Designing a Binder for the Flagellar FliJ Protein: A Worked Example

The target is the flagellar FliJ protein from Chromatiaceae.

Target sequence: MSRKQRIETVKRIMDERRQDASRALAHRRRLLDEARQRMAELVGYRDEYASKMAESASGFGVQLQDSWRFMARLNSAIDEHRTRIEQHSLAVEQSLRRWCETQSDVAVIDKVIERLGTMERRVQERGEQRLLDESARVRLLSRFGEEA

Starting design of the binder: MSEERRRRIEEAIRRLEEVVSRLEEMADELARMDPSDPEGRRLYKRILKLLLEAEEEAYRISILPGLTEEQRRRLAEIEERLDRIVIILVRFGR

Predicted starting complex, target first:
Amino acid sequence: MSRKQRIETVKRIMDERRQDASRALAHRRRLLDEARQRMAELVGYRDEYASKMAESASGFGVQLQDSWRFMARLNSAIDEHRTRIEQHSLAVEQSLRRWCETQSDVAVIDKVIERLGTMERRVQERGEQRLLDESARVRLLSRFGEEA
Amino acid sequence: MSEERRRRIEEAIRRLEEVVSRLEEMADELARMDPSDPEGRRLYKRILKLLLEAEEEAYRISILPGLTEEQRRRLAEIEERLDRIVIILVRFGR
């Protein structure tokens, strides 16, 4: 395996990790969005039910008791779902931090590749300049007889 | 050329050999760890970073004029050692 092949392998690993982190972040954001939408639907349903309870409060004592029991279950479900949204939010934060880390990691390997390329170009330029300088020196030496 | 320059080159090669030895120790430890272990993932990142530094330093030394045949041989051995480390990284990252 050459140095180029090793660097390409590391680059591929880091690019794959970045893509995986990006997909994981997108997945976690989608789950959070879905959970938020379900919460909005549940709260909307509770509010409509509460409004209907207020309209009916004057007529039905027994039915009001059942309605309050159902309302209590609705509020409990909303509280439980709020906790799930908090868990999803934490998962998004973790995925975002991991994604940022992979971005930084890719930046590091890209800088190494750039520095290696710069060094290679400088070596090529020095080699070419040495050849040109050697040719000029040889011509000069032949003309004047360098050895004393 | 200068004795001081030759000494500095030799010191750079020795330092690189020490870094590669440490990379090998870290890679051996990684190979014994579960890929799902957070400590394994942290070690994996440290190895990748240190490997990149070793690659860059190895190249920087390799292009210096005046390397002895023994020094060139040691650099070639380092290339083979780095190959084995990359293989471990590929297996872990699967």

Every structure and every outcome below was computed by a prediction model; none was measured in an assay.

1. Round 1 made two replacements in the binder's second helix, Y44F and E55A. The pair was predicted to bind much more weakly, so the starting design remained the best design so far. Y44 had packed against the target's I13 and R17, while E55 had lain against R6 and I7 and formed a salt bridge with R6. The model could not place the variant reliably, so its new contacts are unknown. Alanine has no charge to offer R6, which may have contributed, but the two replacements cannot be separated.

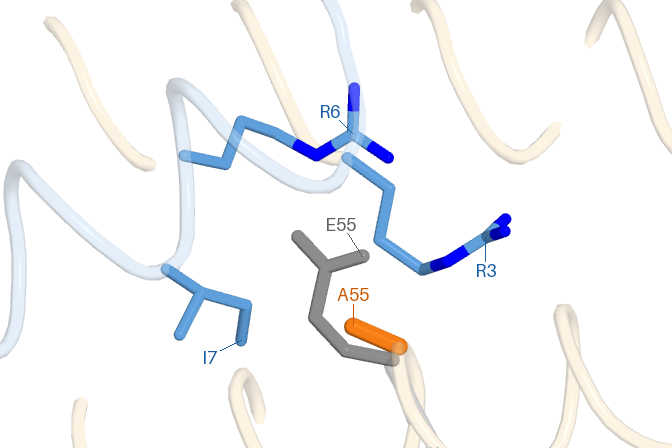
Close-up of E55A laid onto the earlier design's pose, with the old side chain in gray, the new one in orange and the target's R3, R6 and I7 in blue. Dashes in these pictures mark polar contacts in a single prediction; the description keeps to bonds found in a majority of the models.

2. Round 2 made a single replacement in the third helix, E79R. It was predicted to bind more weakly, and the starting design stayed in place. E79 had formed salt bridges with the target's R3 and R6. In its place, R79 only grazed R6, probably because two positive charges repel each other. The binder also shifted on the target: E56 gained a contact with L116, while Y44 lost its contact with R17.

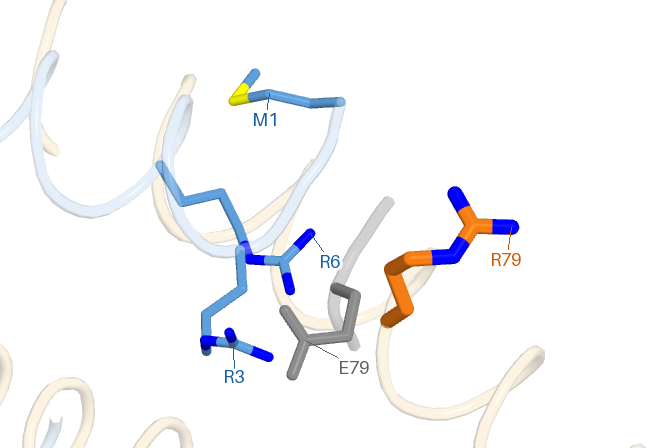
Close-up of E79R near the target's M1, R3 and R6.

3. Round 3 replaced two neighboring acids in helix 2, E55L and E56Y. The modelled binding became much weaker, and the double variant was set aside. E55 had paired with the target's R6 and also touched I7; E56 had packed against R115 and formed a salt bridge with it. No trustworthy placement emerged for the new side chains. Both replacements removed a negative charge that had faced an arginine, a plausible reason for the loss, though the share of each is unknown.

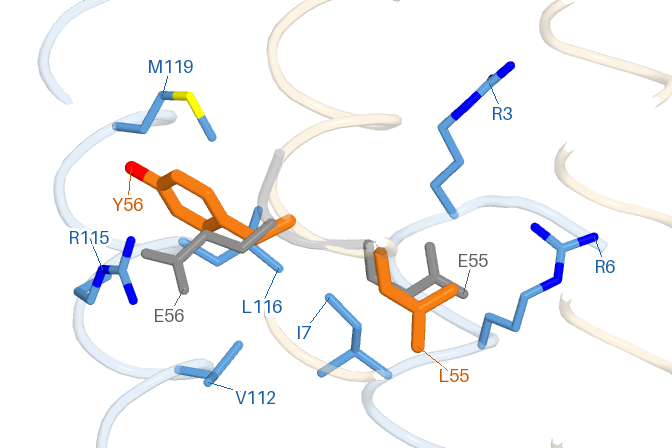
Close-up of E56Y and E55L, with the target's R3, R6, I7, V112, R115, L116 and M119.

4. Round 4 combined L52Y and R60V, again in helix 2. This pair, too, was predicted to bind much more weakly, leaving the best design so far unchanged. L52 had sat among the target's V10, I109 and V112, a greasy patch, and R60 had rested against M119. The model gave no dependable position for either new residue. Tyrosine is larger and more polar than leucine and may have suited the patch poorly, but the effect of R60V cannot be ruled out.

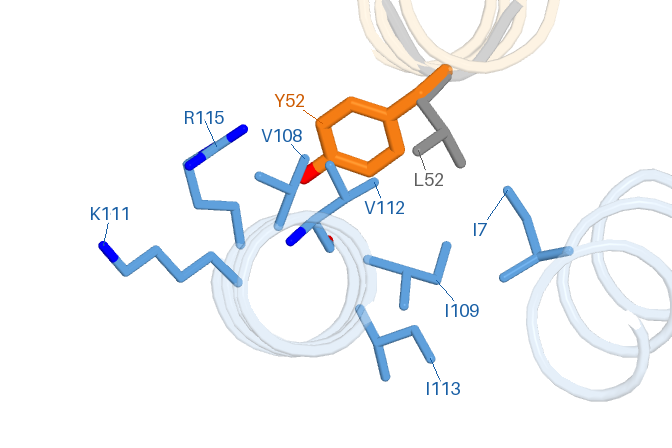
Close-up of L52Y laid onto the earlier design's pose, with the target's I7, V108, I109, K111, V112, I113 and R115.

5. Round 5 paired Y59S in helix 2 with G93A in the loop near the end of the chain. The result was predicted to bind more weakly than the best design so far, which was kept. Y59 had touched the target's R3, L116, M119 and E120; S59 kept only R3, as might be expected of a much smaller side chain. G93 had made no steady contact, whereas A93 packed against R17 and formed a hydrogen bond to it through its backbone. The binder shifted as well. Y44 exchanged R17 for M14, L48 lost V10 and M14, and E55 and E56 gained R3 and V112 respectively. The separate effects of the two replacements remain unknown.

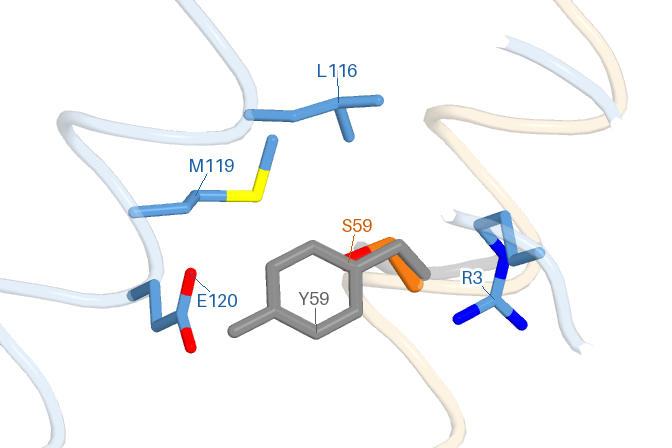
Close-up of Y59S, with the target's R3, L116, M119 and E120.

6. Round 6 tested L48I in the middle of helix 2. It was predicted to bind more tightly and became the best design so far. L48 had packed against the target's V10 and M14, and I48 did the same. Both side chains are greasy and of equal size, differing only in where they branch. The listed contacts therefore do not explain the gain.

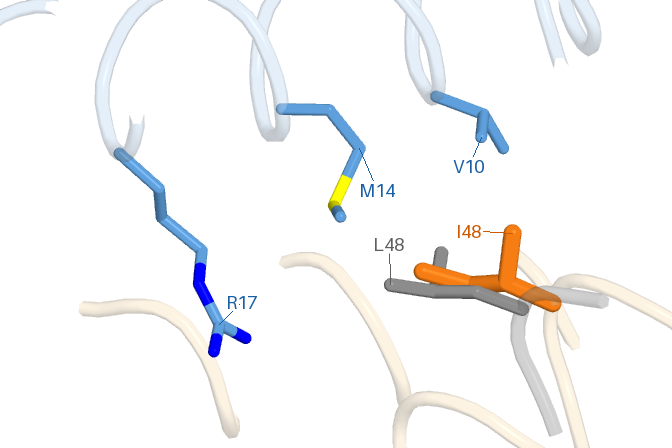
Close-up of L48I, with the target's V10, M14 and R17.

7. Round 7 added Y59I in helix 2 and L82K in helix 3 to the design carrying I48. The computed binding was much weaker, so neither replacement was carried forward. Y59 had covered R3, L116, M119 and E120 of the target, and L82 had packed against R6. The model reached no reliable arrangement for the variant. K82 would have brought a positive charge toward R6, a possible source of repulsion, but Y59I may have been equally at fault.

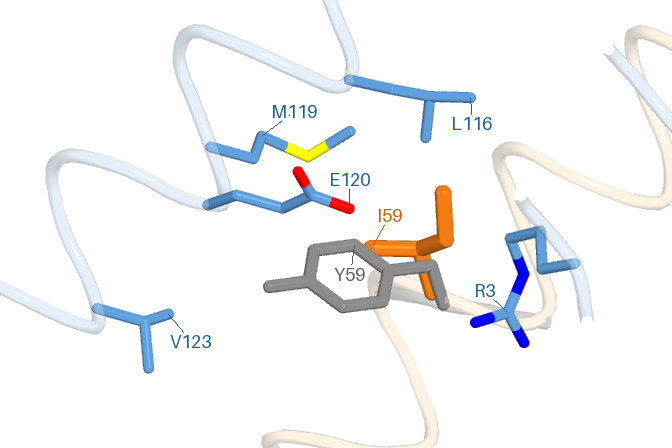
Close-up of Y59I laid onto the earlier design's pose, with the target's R3, L116, M119, E120 and V123.

8. Round 8 joined E56W and Y59R in helix 2. The two together were predicted to bind much more weakly, and the best design so far stood. E56 had packed against the target's R115 and L116 and formed a salt bridge with R115. W56 touched both and added M119, but lost the salt bridge. R59 kept all four of tyrosine's contacts and gained a salt bridge with E120. More contact thus did not bring better predicted binding; the lost charge pairing at R115 may be part of the reason, in a pose that had also shifted.

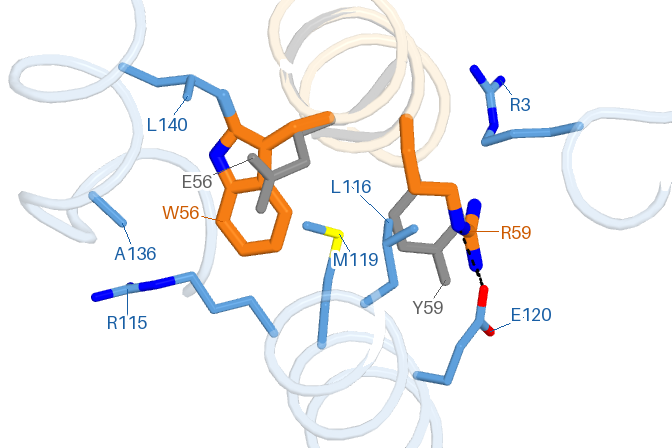
Close-up of Y59R and E56W, with the old binder laid onto the new pose and the target's R3, R115, L116, M119, E120, A136 and L140.

9. Round 9 made E55Y and A58Q in helix 2. Predicted binding fell by a large margin, and the pair was dropped. In the best design so far, E55 formed salt bridges with the target's R3 and R6, packed against both and I7, and made a backbone hydrogen bond to R3. A58 merely brushed R3. The variant's own contacts could not be modelled with confidence. Tyrosine cannot supply glutamate's negative charge to the two arginines, which may matter here, although A58Q was changed at the same time.

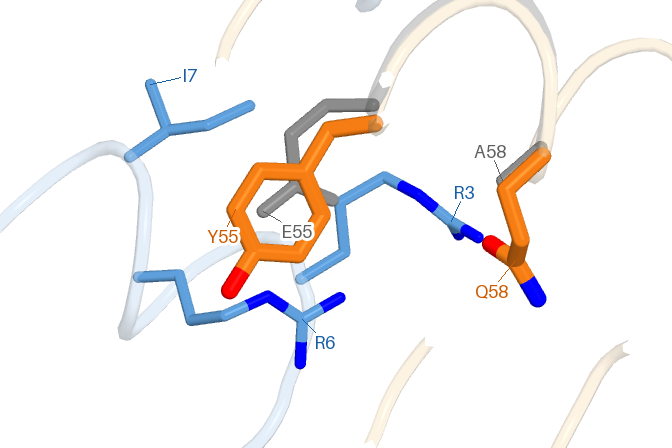
Close-up of E55Y and A58Q laid onto the earlier design's pose, with the target's R3, R6 and I7.

10. Round 10 tried D83N in helix 3. It was predicted to bind about as tightly as the best design so far, which was retained. D83 had packed against the target's M1, formed a hydrogen bond to that residue's backbone and made a salt bridge with R6. N83 kept both interactions with M1 and replaced the salt bridge with a hydrogen bond to R6. That substitution probably preserved enough of the contact for the loss of charge to cost little.

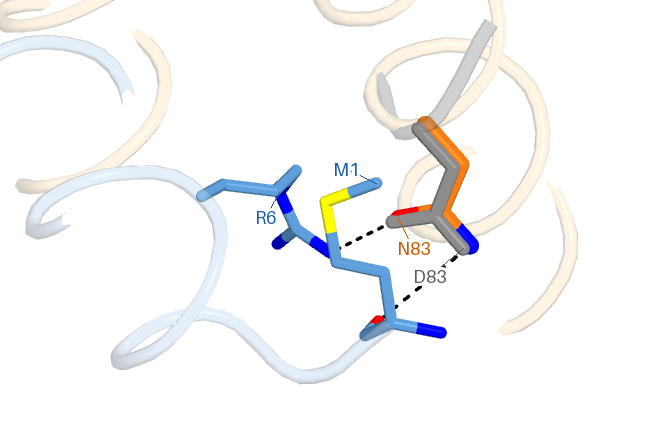
Close-up of D83N, with the target's M1 and R6.

11. Round 11 replaced another helix 3 residue, L82F. Its predicted binding was essentially unchanged, and the best design so far was kept. L82 had packed against the target's R6, and F82 did too, so one greasy side chain apparently stood in for another. Elsewhere, E56 gained M119 and E55 lost I7.

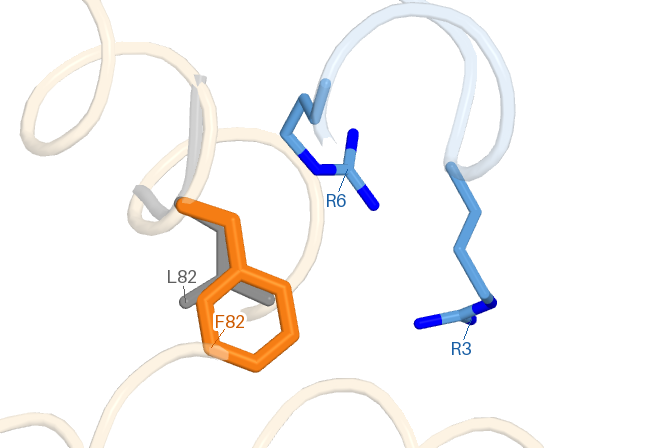
Close-up of L82F, with the target's R3 and R6.

12. Round 12 returned to helix 2 with E55N alone. The replacement was predicted to bind much more weakly and was not kept. N55 still packed against the target's R3, R6 and I7, and it formed a hydrogen bond to R6. Gone were both salt bridges and the backbone hydrogen bond to R3. Asparagine is polar but uncharged, so the missing negative charge is a likely cause. The pose shifted, too: Y44, L52 and R60 gained M14, I7 and M119 respectively, while Y59 lost L116.

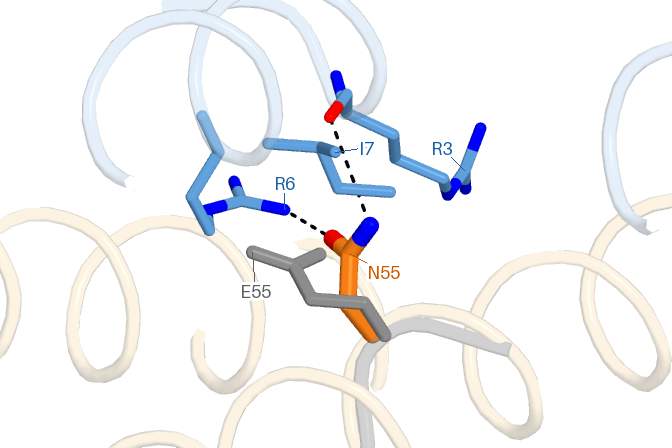
Close-up of E55N, with the old binder laid onto the new pose and the target's R3, R6 and I7.

13. Round 13 lengthened an acid in helix 3 with D83E. The model predicted binding of about the same strength, so the best design so far did not change. E83 still packed against the target's M1 and formed a hydrogen bond to its backbone, but the salt bridge with R6 disappeared. Around it, E55 and L82 lost their packing on R6, V86 lost M1, and R60 gained M119. The retained hold on M1 may have helped offset these losses.

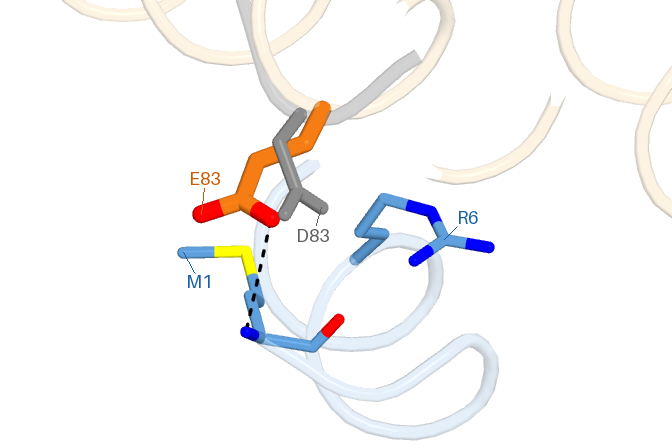
Close-up of D83E, with the target's M1 and R6.

14. Round 14 combined E56F in helix 2 with E79R in helix 3. This variant was predicted to bind much more weakly and was discarded. F56 touched R115, L116 and M119 of the target but gave up the salt bridge with R115. R79 lost its salt bridges with R3 and R6 and only skimmed R6. In the shifted pose, E55 also lost its salt bridge and backbone hydrogen bond to R3, along with its packing on I7. Losing two acids among these arginines probably hurt, but the pair does not show how much each contributed.

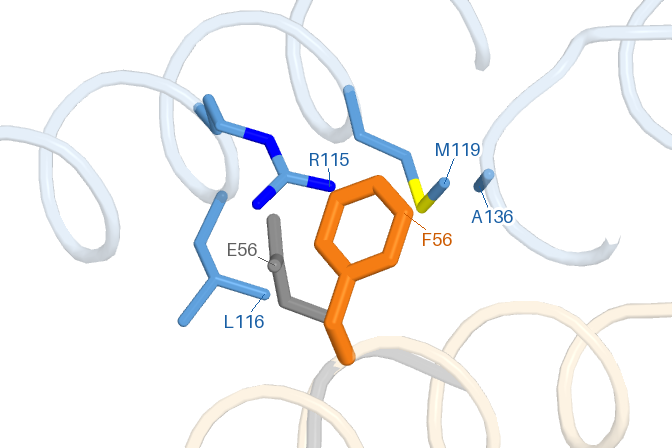
Close-up of E56F, with the old binder laid onto the new pose and the target's R115, L116, M119 and A136.

15. Round 15 changed the residue adopted earlier at position 48, with I48E. It was predicted to bind much more weakly, and I48 was kept. I48 had packed against the target's V10 and M14. The model now put the binder in a different pose, where E48 made only slight contact with R115. A charged side chain is poorly suited to a greasy site, which probably explains the loss.

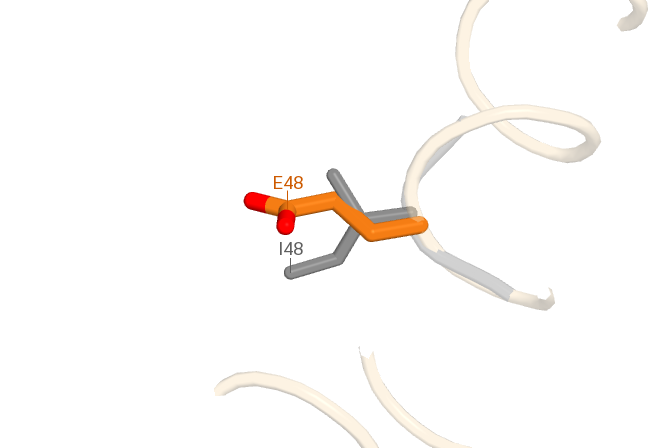
Close-up of I48E, with the old binder laid onto the new pose and no target residue near enough to be drawn.

16. Round 16 reversed two charges, with E56R in helix 2 and E79K in helix 3. Predicted binding was much weaker, and the best design so far remained. E56 had paired with the target's R115, and E79 with R3 and R6. The new contacts could not be determined with confidence. Both replacements set positive charge where the target is already positive, so repulsion is a reasonable inference, though not one that can be assigned to either position alone.

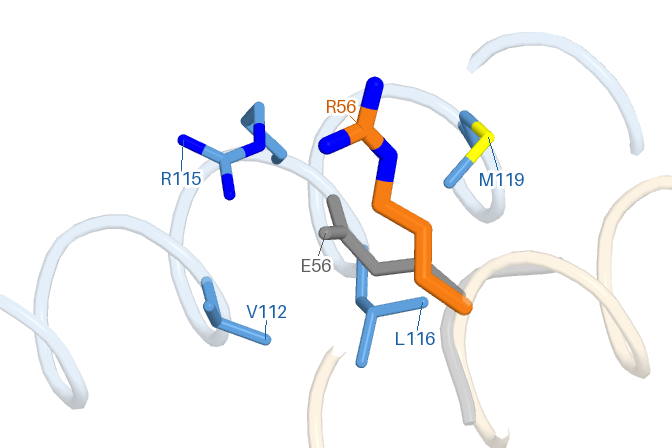
Close-up of E56R laid onto the earlier design's pose, with the target's V112, R115, L116 and M119.

17. Round 17 made K49F and Y59P, both in helix 2. The pair was predicted to bind more tightly and became the best design so far. K49 had made no steady contact, whereas F49 packed against the target's D105 and V108. P59 kept tyrosine's contacts with R3 and M119 but lost L116 and E120. R60 gained M119, and the backbone of R94, at the end of the chain, formed a hydrogen bond to R17; Y44 lost R17 and I48 lost V10. The new greasy contact at V108 may have helped, but the gain belongs to the pair.

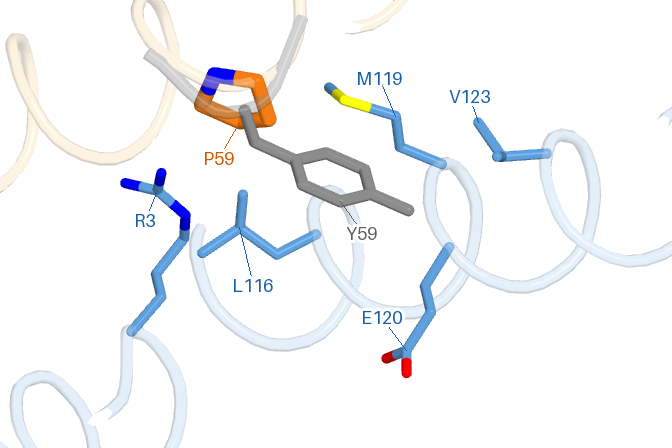
Close-up of Y59P, with the target's R3, L116, M119, E120 and V123.

The best design overall was therefore the one carrying L48I, K49F and Y59P. It was predicted to bind far more tightly than the starting design.

Final design of the binder: MSEERRRRIEEAIRRLEEVVSRLEEMADELARMDPSDPEGRRLYKRIIFLLLEAEEEAPRISILPGLTEEQRRRLAEIEERLDRIVIILVRFGR

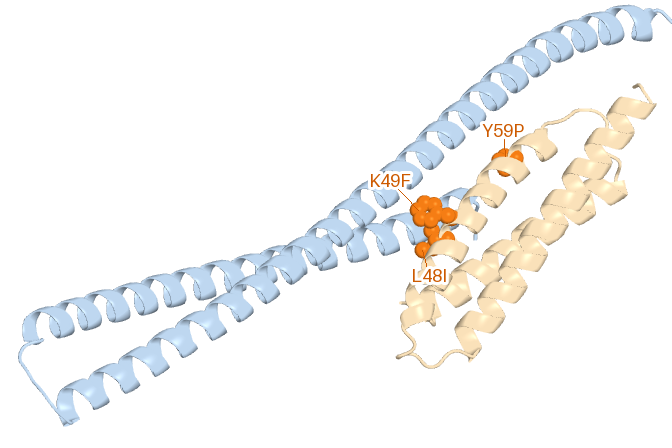
The whole final complex, with the target in pale blue, the binder in pale orange and the side chains that differ from the starting design as orange spheres.

What this target wants from a binder, as far as the predictions show, is acids facing its arginines and greasy side chains facing its greasy patches. The clearest case is position 55, where glutamate meets R3 and R6: every replacement there was predicted to be much worse, including asparagine on its own. Glutamate is also favored at 79, opposite the same arginines; arginine alone was worse there. At 56, opposite R115, tyrosine, tryptophan, phenylalanine and arginine all accompanied large losses, but always alongside another replacement, so the preference for glutamate is likely rather than proven.

Position 48, near V10 and M14, favors a greasy side chain, with isoleucine ahead of leucine and glutamate strongly disfavored. Leucine at 52 faces I109 and V112 and is best kept, though its only test was in a pair. Phenylalanine at 49 and proline at 59 are favored together; their separate merits are untested. Serine, isoleucine and arginine at 59 all appeared in losing pairs.

Some positions are more forgiving. At 83, aspartate, asparagine and glutamate were predicted to be about equal, and all three held M1. At 82, leucine and phenylalanine were equivalent.

The predictions favor avoiding added positive charge near R3, R6 and R115, and avoiding the exchange of a paired acid for a bulky side chain merely to gain contact. In the final design, the binder's R41 still lies near the target's R17 and R98, and its R60 near R115. These like charges are reasonable places to look next, but replacing R41 was never tried, and R60 was changed only alongside L52.